Scientist: The target is a gamma-butyrobetaine hydroxylase-like N-terminal domain-containing protein. Its site spans loops, strands and helices, facing helices 1 and 3 of an 80-residue minibinder.

The target sequence is: MVMEAHVSLTAIERSDEDCILRFADGASFRIGYLSIRKRCQCAKCKPRQANEQRRMEFEEEIERYMLEKPSVEVVGRYAIRLVWPTGCSSGIHSFTHLREIAEELGTGL

The starting binder is: DLHRMAIAFRNILGKIDYYMYIFGRLSKAEQRRALQDMLTEARAILQAYEDAKDNGEPINDDHLDHLEVIVNLLEELLAQ

Here is the predicted structure of the unmutated complex.
Amino acid sequence: MVMEAHVSLTAIERSDEDCILRFADGASFRIGYLSIRKRCQCAKCKPRQANEQRRMEFEEEIERYMLEKPSVEVVGRYAIRLVWPTGCSSGIHSFTHLREIAEELGTGL
Amino acid sequence: DLHRMAIAFRNILGKIDYYMYIFGRLSKAEQRRALQDMLTEARAILQAYEDAKDNGEPINDDHLDHLEVIVNLLEELLAQ
Repeated sequence: MVMEAHVSLTAIERSDEDCILRFADGASFRIGYLSIRKRCQCAKCKPRQANEQRRMEFEEEIERYMLEKPSVEVVGRYAIRLVWPTGCSSGIHSFTHLREIAEELGTGL
Repeated sequence: DLHRMAIAFRNILGKIDYYMYIFGRLSKAEQRRALQDMLTEARAILQAYEDAKDNGEPINDDHLDHLEVIVNLLEELLAQ
């Protein structure tokens, strides 16, 4: 089946600097907010990740903002938006994208 | 125009939400056909927003960002 149960995010448990992402297939991951923010694929952020030099500058800028616990908005049945208090641009993150980031950069629980 | 683009944007959001809701009741062939149809539609809407932005029209940037997420999601699901 193209759509699988592990695609859906069922919970996001936010702490000060990281969160726990829980998925419908039972998998859970701890991941830092910086890891998620650095992988934003919105129209403003995606071009800033087009090559290594741009990505380094983008990541340095994000690190200077000292990201805080975001608020969460549910977007349809397929995504969330993380709303950062510091005014940094943030995008919509599909459950599939979050799972990829969590598997690559997070810690399985 | 911008009004028609916003209607198309709302329509594709509704289609994706409905599709995710009924997904488990579709055959594999039906799933792939629906994903491909939605991807074709989403790409056309995204292109319309990009064209309008390039022409200096006051498009809703939030819609543009959302459409990019949708296109990426549909592409990933089809690649599985």

Colleague: The structures are computed, so every effect on binding is a prediction rather than a measurement.

Scientist: In binder helix 1, D17 rests against target G76 and hydrogen-bonds to the backbone of target R77, while F23 touches target M3. Does combining D17L and F23M enhance binding?

Colleague: No, predicted binding drops sharply, and no reliable pose emerges. Leucine's side chain cannot make that hydrogen bond, but this candidate cannot separate the two replacements.

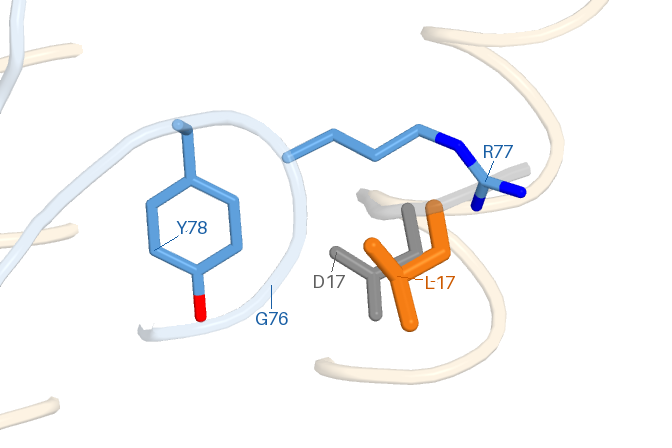
D17L is overlaid on the earlier pose near target G76, R77 and Y78, with the old side chain gray, the new orange and target residues blue. In every panel, a dashed line is a polar contact in that particular model; the description keeps to bonds found in a majority of the models.

Scientist: H66, in binder helix 3, hydrogen-bonds to target Y78 and touches target I92. How does H66W change predicted affinity?

Colleague: It falls steeply, leaving the binder's placement uncertain. Tryptophan is probably too bulky to reproduce histidine's polar fit.

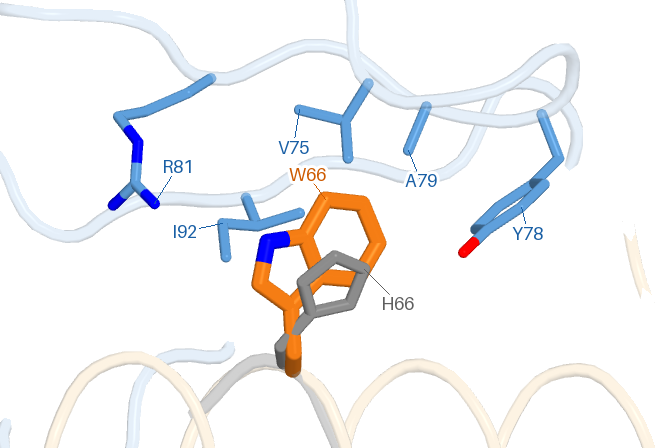
H66W is shown with target Y78, R81 and I92.

Scientist: L13, in binder helix 1, only grazes target Y78. Is L13A a gain or a loss?

Colleague: A predicted gain, making this the running best. Alanine still grazes Y78, and binder H66 now packs against that ring. The smaller side chain may let its neighbors settle closer.

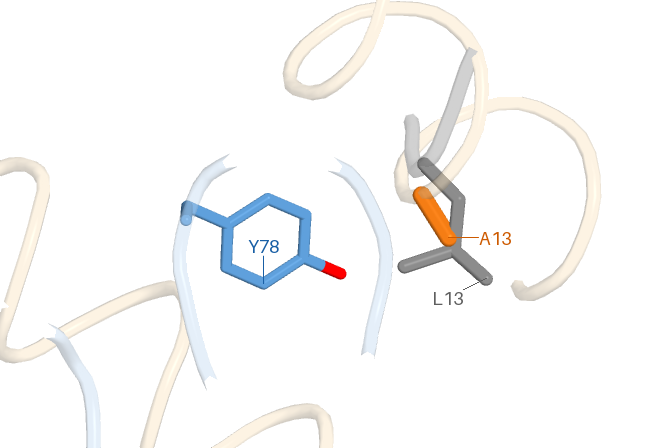
L13A is shown beside target Y78.

Scientist: Binder D17 now has a salt bridge to target R77 alongside its earlier contacts. Does D17L alone damage the interface?

Colleague: Yes, modelled binding suffers badly, with no dependable pose. This replacement is harmful even without F23M, probably because it removes both the charge pairing and the hydrogen bond.

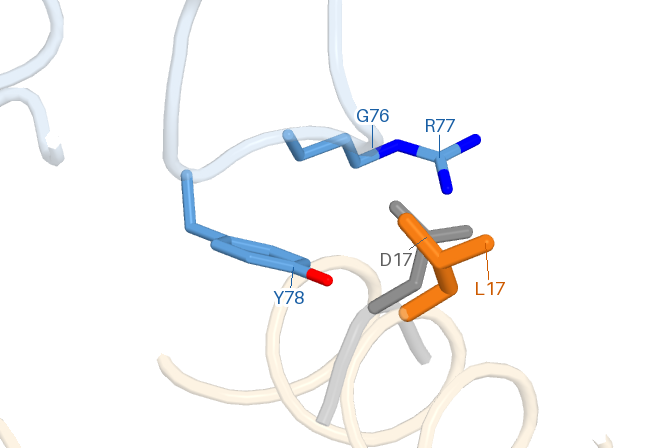
D17L is overlaid on the earlier pose near target G76, R77 and Y78.

Scientist: E76, in binder helix 3, touches target T96 and lies near the similarly charged target E100. Does E76D enhance binding?

Colleague: No, predicted binding is about the same, and the running best stands. The T96 contact disappears, as does a hydrogen bond from binder Q80 to the backbone of target A5. Aspartate remains near E100, so the repulsion presumably persists.

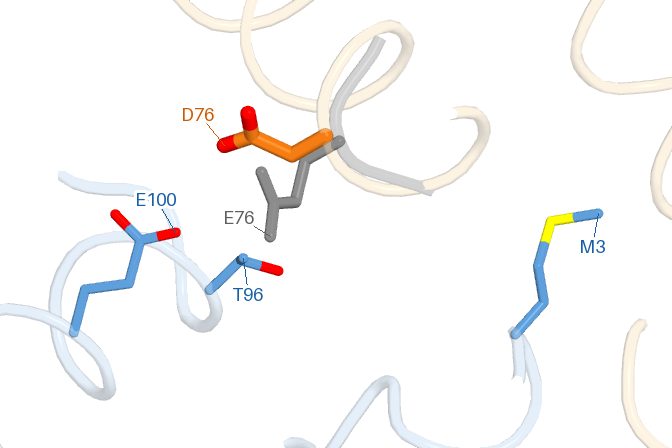
E76D is shown with target T96 and E100.

Scientist: Returning to binder D17 and its hold on target G76 and R77, what does D17W do to predicted affinity?

Colleague: It falls greatly, and the pose is unresolved. Neither leucine nor tryptophan substitutes for aspartate, suggesting that this target loop favors a small, negative hydrogen-bond acceptor over hydrophobic bulk.

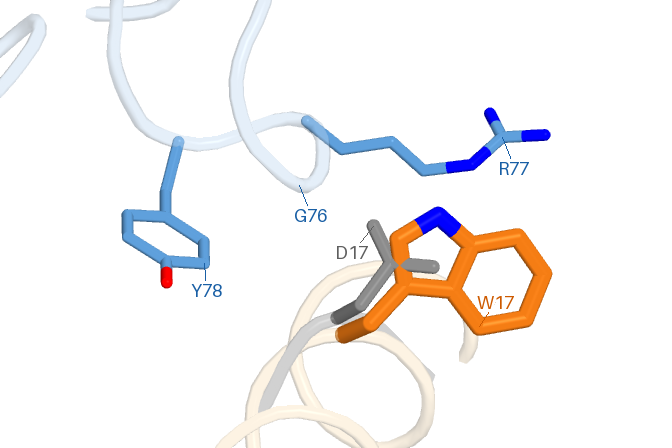
D17W is shown with target G76, R77 and Y78.

Scientist: M20, in binder helix 1, lies against target H6 in the running best. Is M20E a gain or a loss?

Colleague: A large predicted loss, without a trustworthy pose. Methionine offers flexible, nonpolar packing, whereas glutamate probably pays a penalty for shedding water at the interface.

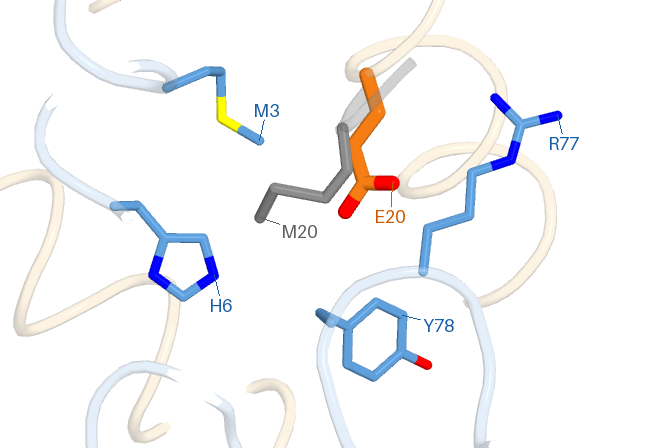
M20E is shown with target M3, H6, R77 and Y78.

Scientist: In binder helix 3, D61 has no consistent partner, and E76 still touches target T96 near E100. Do D61E and E76K together damage the interface?

Colleague: No, binding is expected to benefit, and both join L13A in the running best. E61 just brushes target K44, while K76 keeps the T96 contact and forms a salt bridge with E100. Binder M20 and E68 gain packing against target Y78 and A43 respectively, though binder H66 loses its packing on Y78. Turning repulsion into attraction is a plausible explanation, but neither replacement is tested alone.

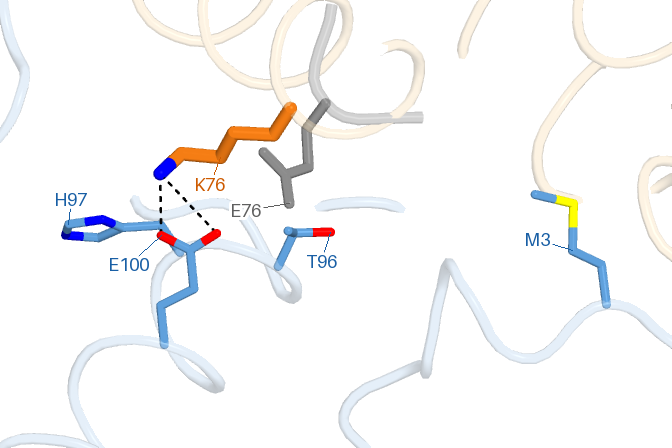
E76K is shown with target T96, H97 and E100.

Scientist: Y21, in binder helix 1, leans on target R77. Does Y21E enhance binding?

Colleague: No, it reduces predicted binding. Glutamate still touches R77, but binder D17 loses its salt bridge, and binder M20 leaves target Y78. A second acid may compete for the arginine that tyrosine helps position.

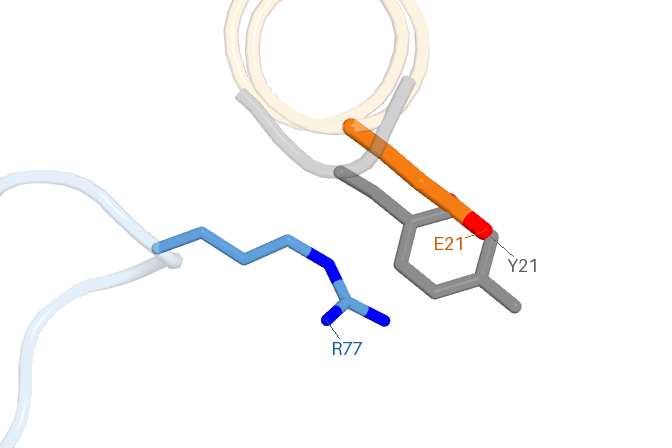
Y21E is shown beside target R77.

Scientist: Binder F23 currently packs against target H6. How does predicted affinity respond to F23L?

Colleague: It holds roughly steady, so the running best keeps phenylalanine. Leucine also reaches H6, suggesting that nonpolar bulk suffices without an aromatic ring.

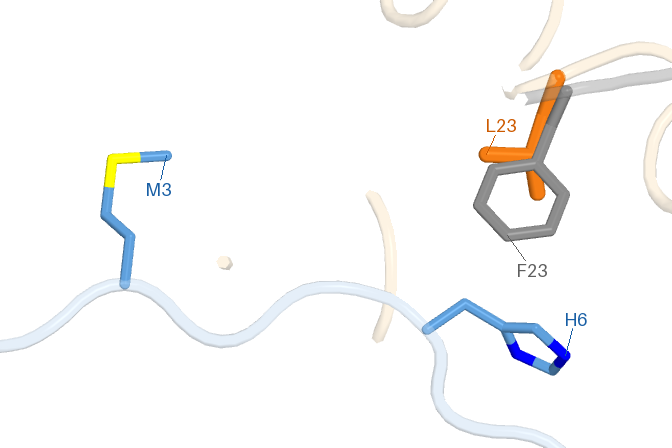
F23L is shown with target M3 and H6.

Scientist: I16, in binder helix 1, contacts target Y78. Is I16V a gain or a loss?

Colleague: A predicted gain, carried into the running best. Valine keeps the contact, while binder H66 regains its packing on Y78 and binder M20 loses its own. Binder Y19 now packs against target H6 and hydrogen-bonds to it. Trimming the side chain may let the helix seat better.

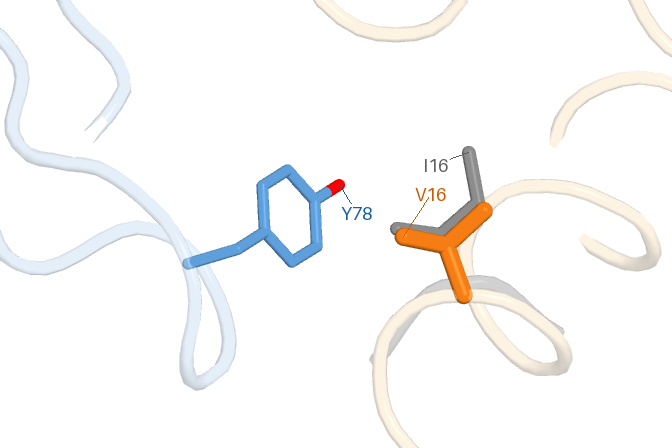
I16V is shown beside target Y78.

Scientist: I70, in binder helix 3, also touches target Y78. Does I70F damage the interface?

Colleague: Yes, predicted binding suffers greatly. Phenylalanine still meets Y78, and binder M20 and K76 gain contacts with target Y78 and H97 respectively. However, binder Y19 loses target H6, and binder D65 loses target C42. The larger ring may wedge the surfaces apart.

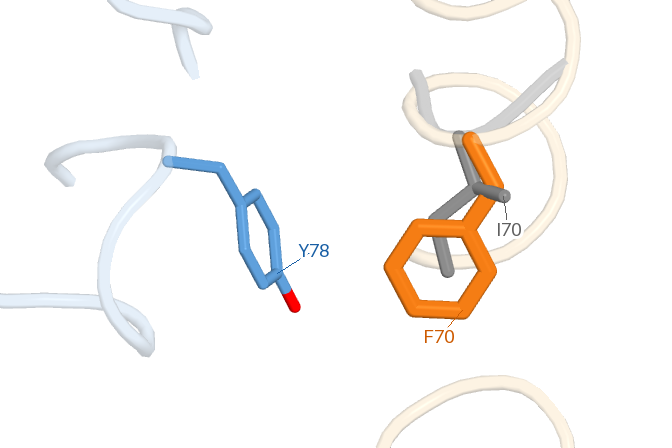
I70F is shown beside target Y78.

Scientist: Binder F23 still rests on target H6. Does F23S enhance binding?

Colleague: No, modelled binding weakens. Serine makes no lasting contact, and binder Y19 loses H6, although binder M20 regains target Y78. Since leucine is tolerated, serine is probably too small and polar.

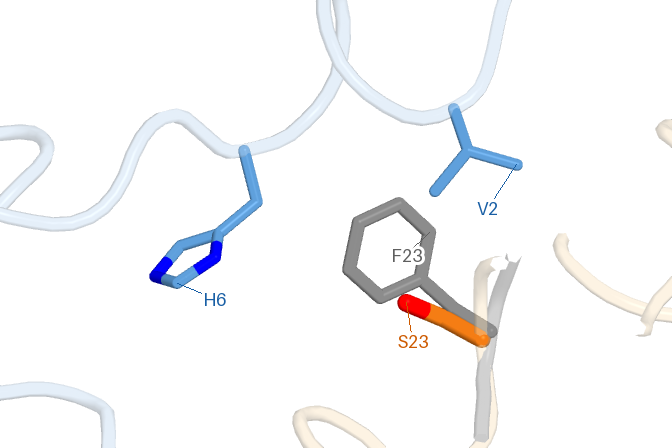
F23S is shown with target V2 and H6.

Scientist: Q80, in the binder's terminal loop, touches target A5. What happens to predicted affinity with Q80M?

Colleague: It falls sharply. Methionine still touches A5, while binder Y19 loses its hold on target H6. The local contacts do not explain so large an effect.

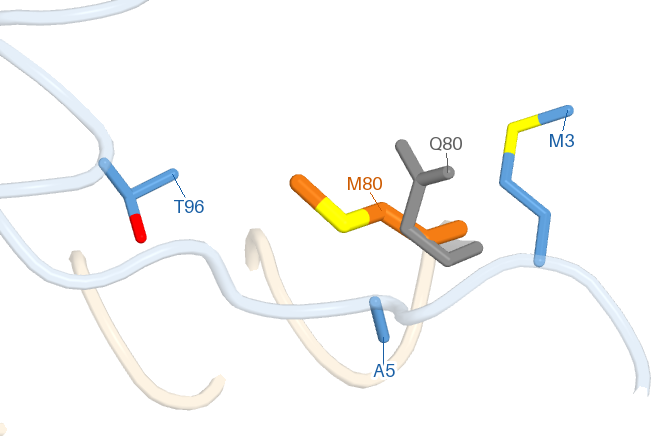
Q80M is shown with target M3, A5 and T96.

Scientist: Y19, in binder helix 1, both packs against and hydrogen-bonds to target H6. Is Y19F a gain or a loss?

Colleague: A predicted loss. Binder F19 and F23 meet target M3, and binder M20 and K28 reach target Y78 and M1 respectively, while binder L77 loses target A5. The new packing apparently cannot repay the loss of the hydroxyl's hydrogen bond.

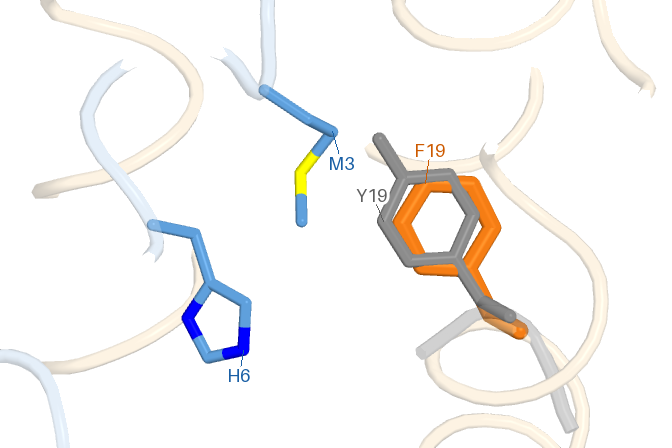
Y19F is shown with target M3 and H6.

Scientist: Does I70V, shortening the binder's isoleucine against target Y78, damage the interface?

Colleague: Yes, computed binding suffers severely. Valine still touches Y78, but binder H66 stops packing there, and binder Y19 loses target H6. With both larger and smaller residues disfavored, isoleucine's shape seems to matter.

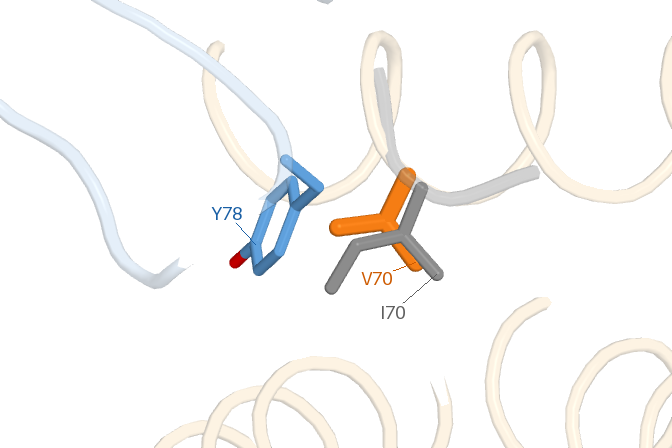
I70V is shown beside target Y78.

Scientist: Which candidate is best overall?

Colleague: The one carrying L13A, I16V, D61E and E76K. Its predicted binding is far better than the starting binder's, and its interface is modelled with confidence.

Its sequence is: DLHRMAIAFRNIAGKVDYYMYIFGRLSKAEQRRALQDMLTEARAILQAYEDAKDNGEPINEDHLDHLEVIVNLLEKLLAQ

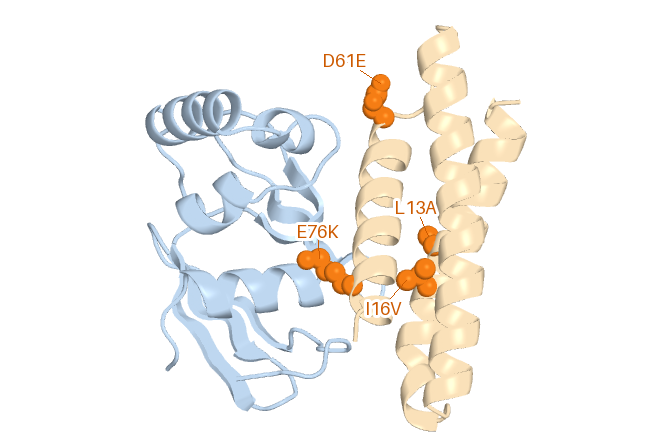
The final complex shows the target in pale blue and the binder in pale orange, with side chains that differ from the start as orange spheres.

Scientist: What does this target want from a binder?

Colleague: The predictions favor a close fit around target Y78, with small binder residues at 13 and 16, histidine at 66 and isoleucine at 70. At target R77, they favor binder D17 for charge pairing and hydrogen bonding, with Y21 alongside. At target H6, they favor the hydroxyl of binder Y19 and nonpolar bulk at 20 and 23. Glutamine is preferred to methionine at 80, and lysine at 76 appears to suit target E100, at least together with binder E61.

Binder D62 pairs with target R81, binder D65 hydrogen-bonds to the backbone of target A43, and binder L64, V69, L73 and L77 add nonpolar packing, though no replacement tests these.

The predictions argue against hydrophobic residues at binder position 17, acids at 20 or 21, serine at 23, tryptophan at 66, removing the hydroxyl at 19, and resizing position 70 in either direction.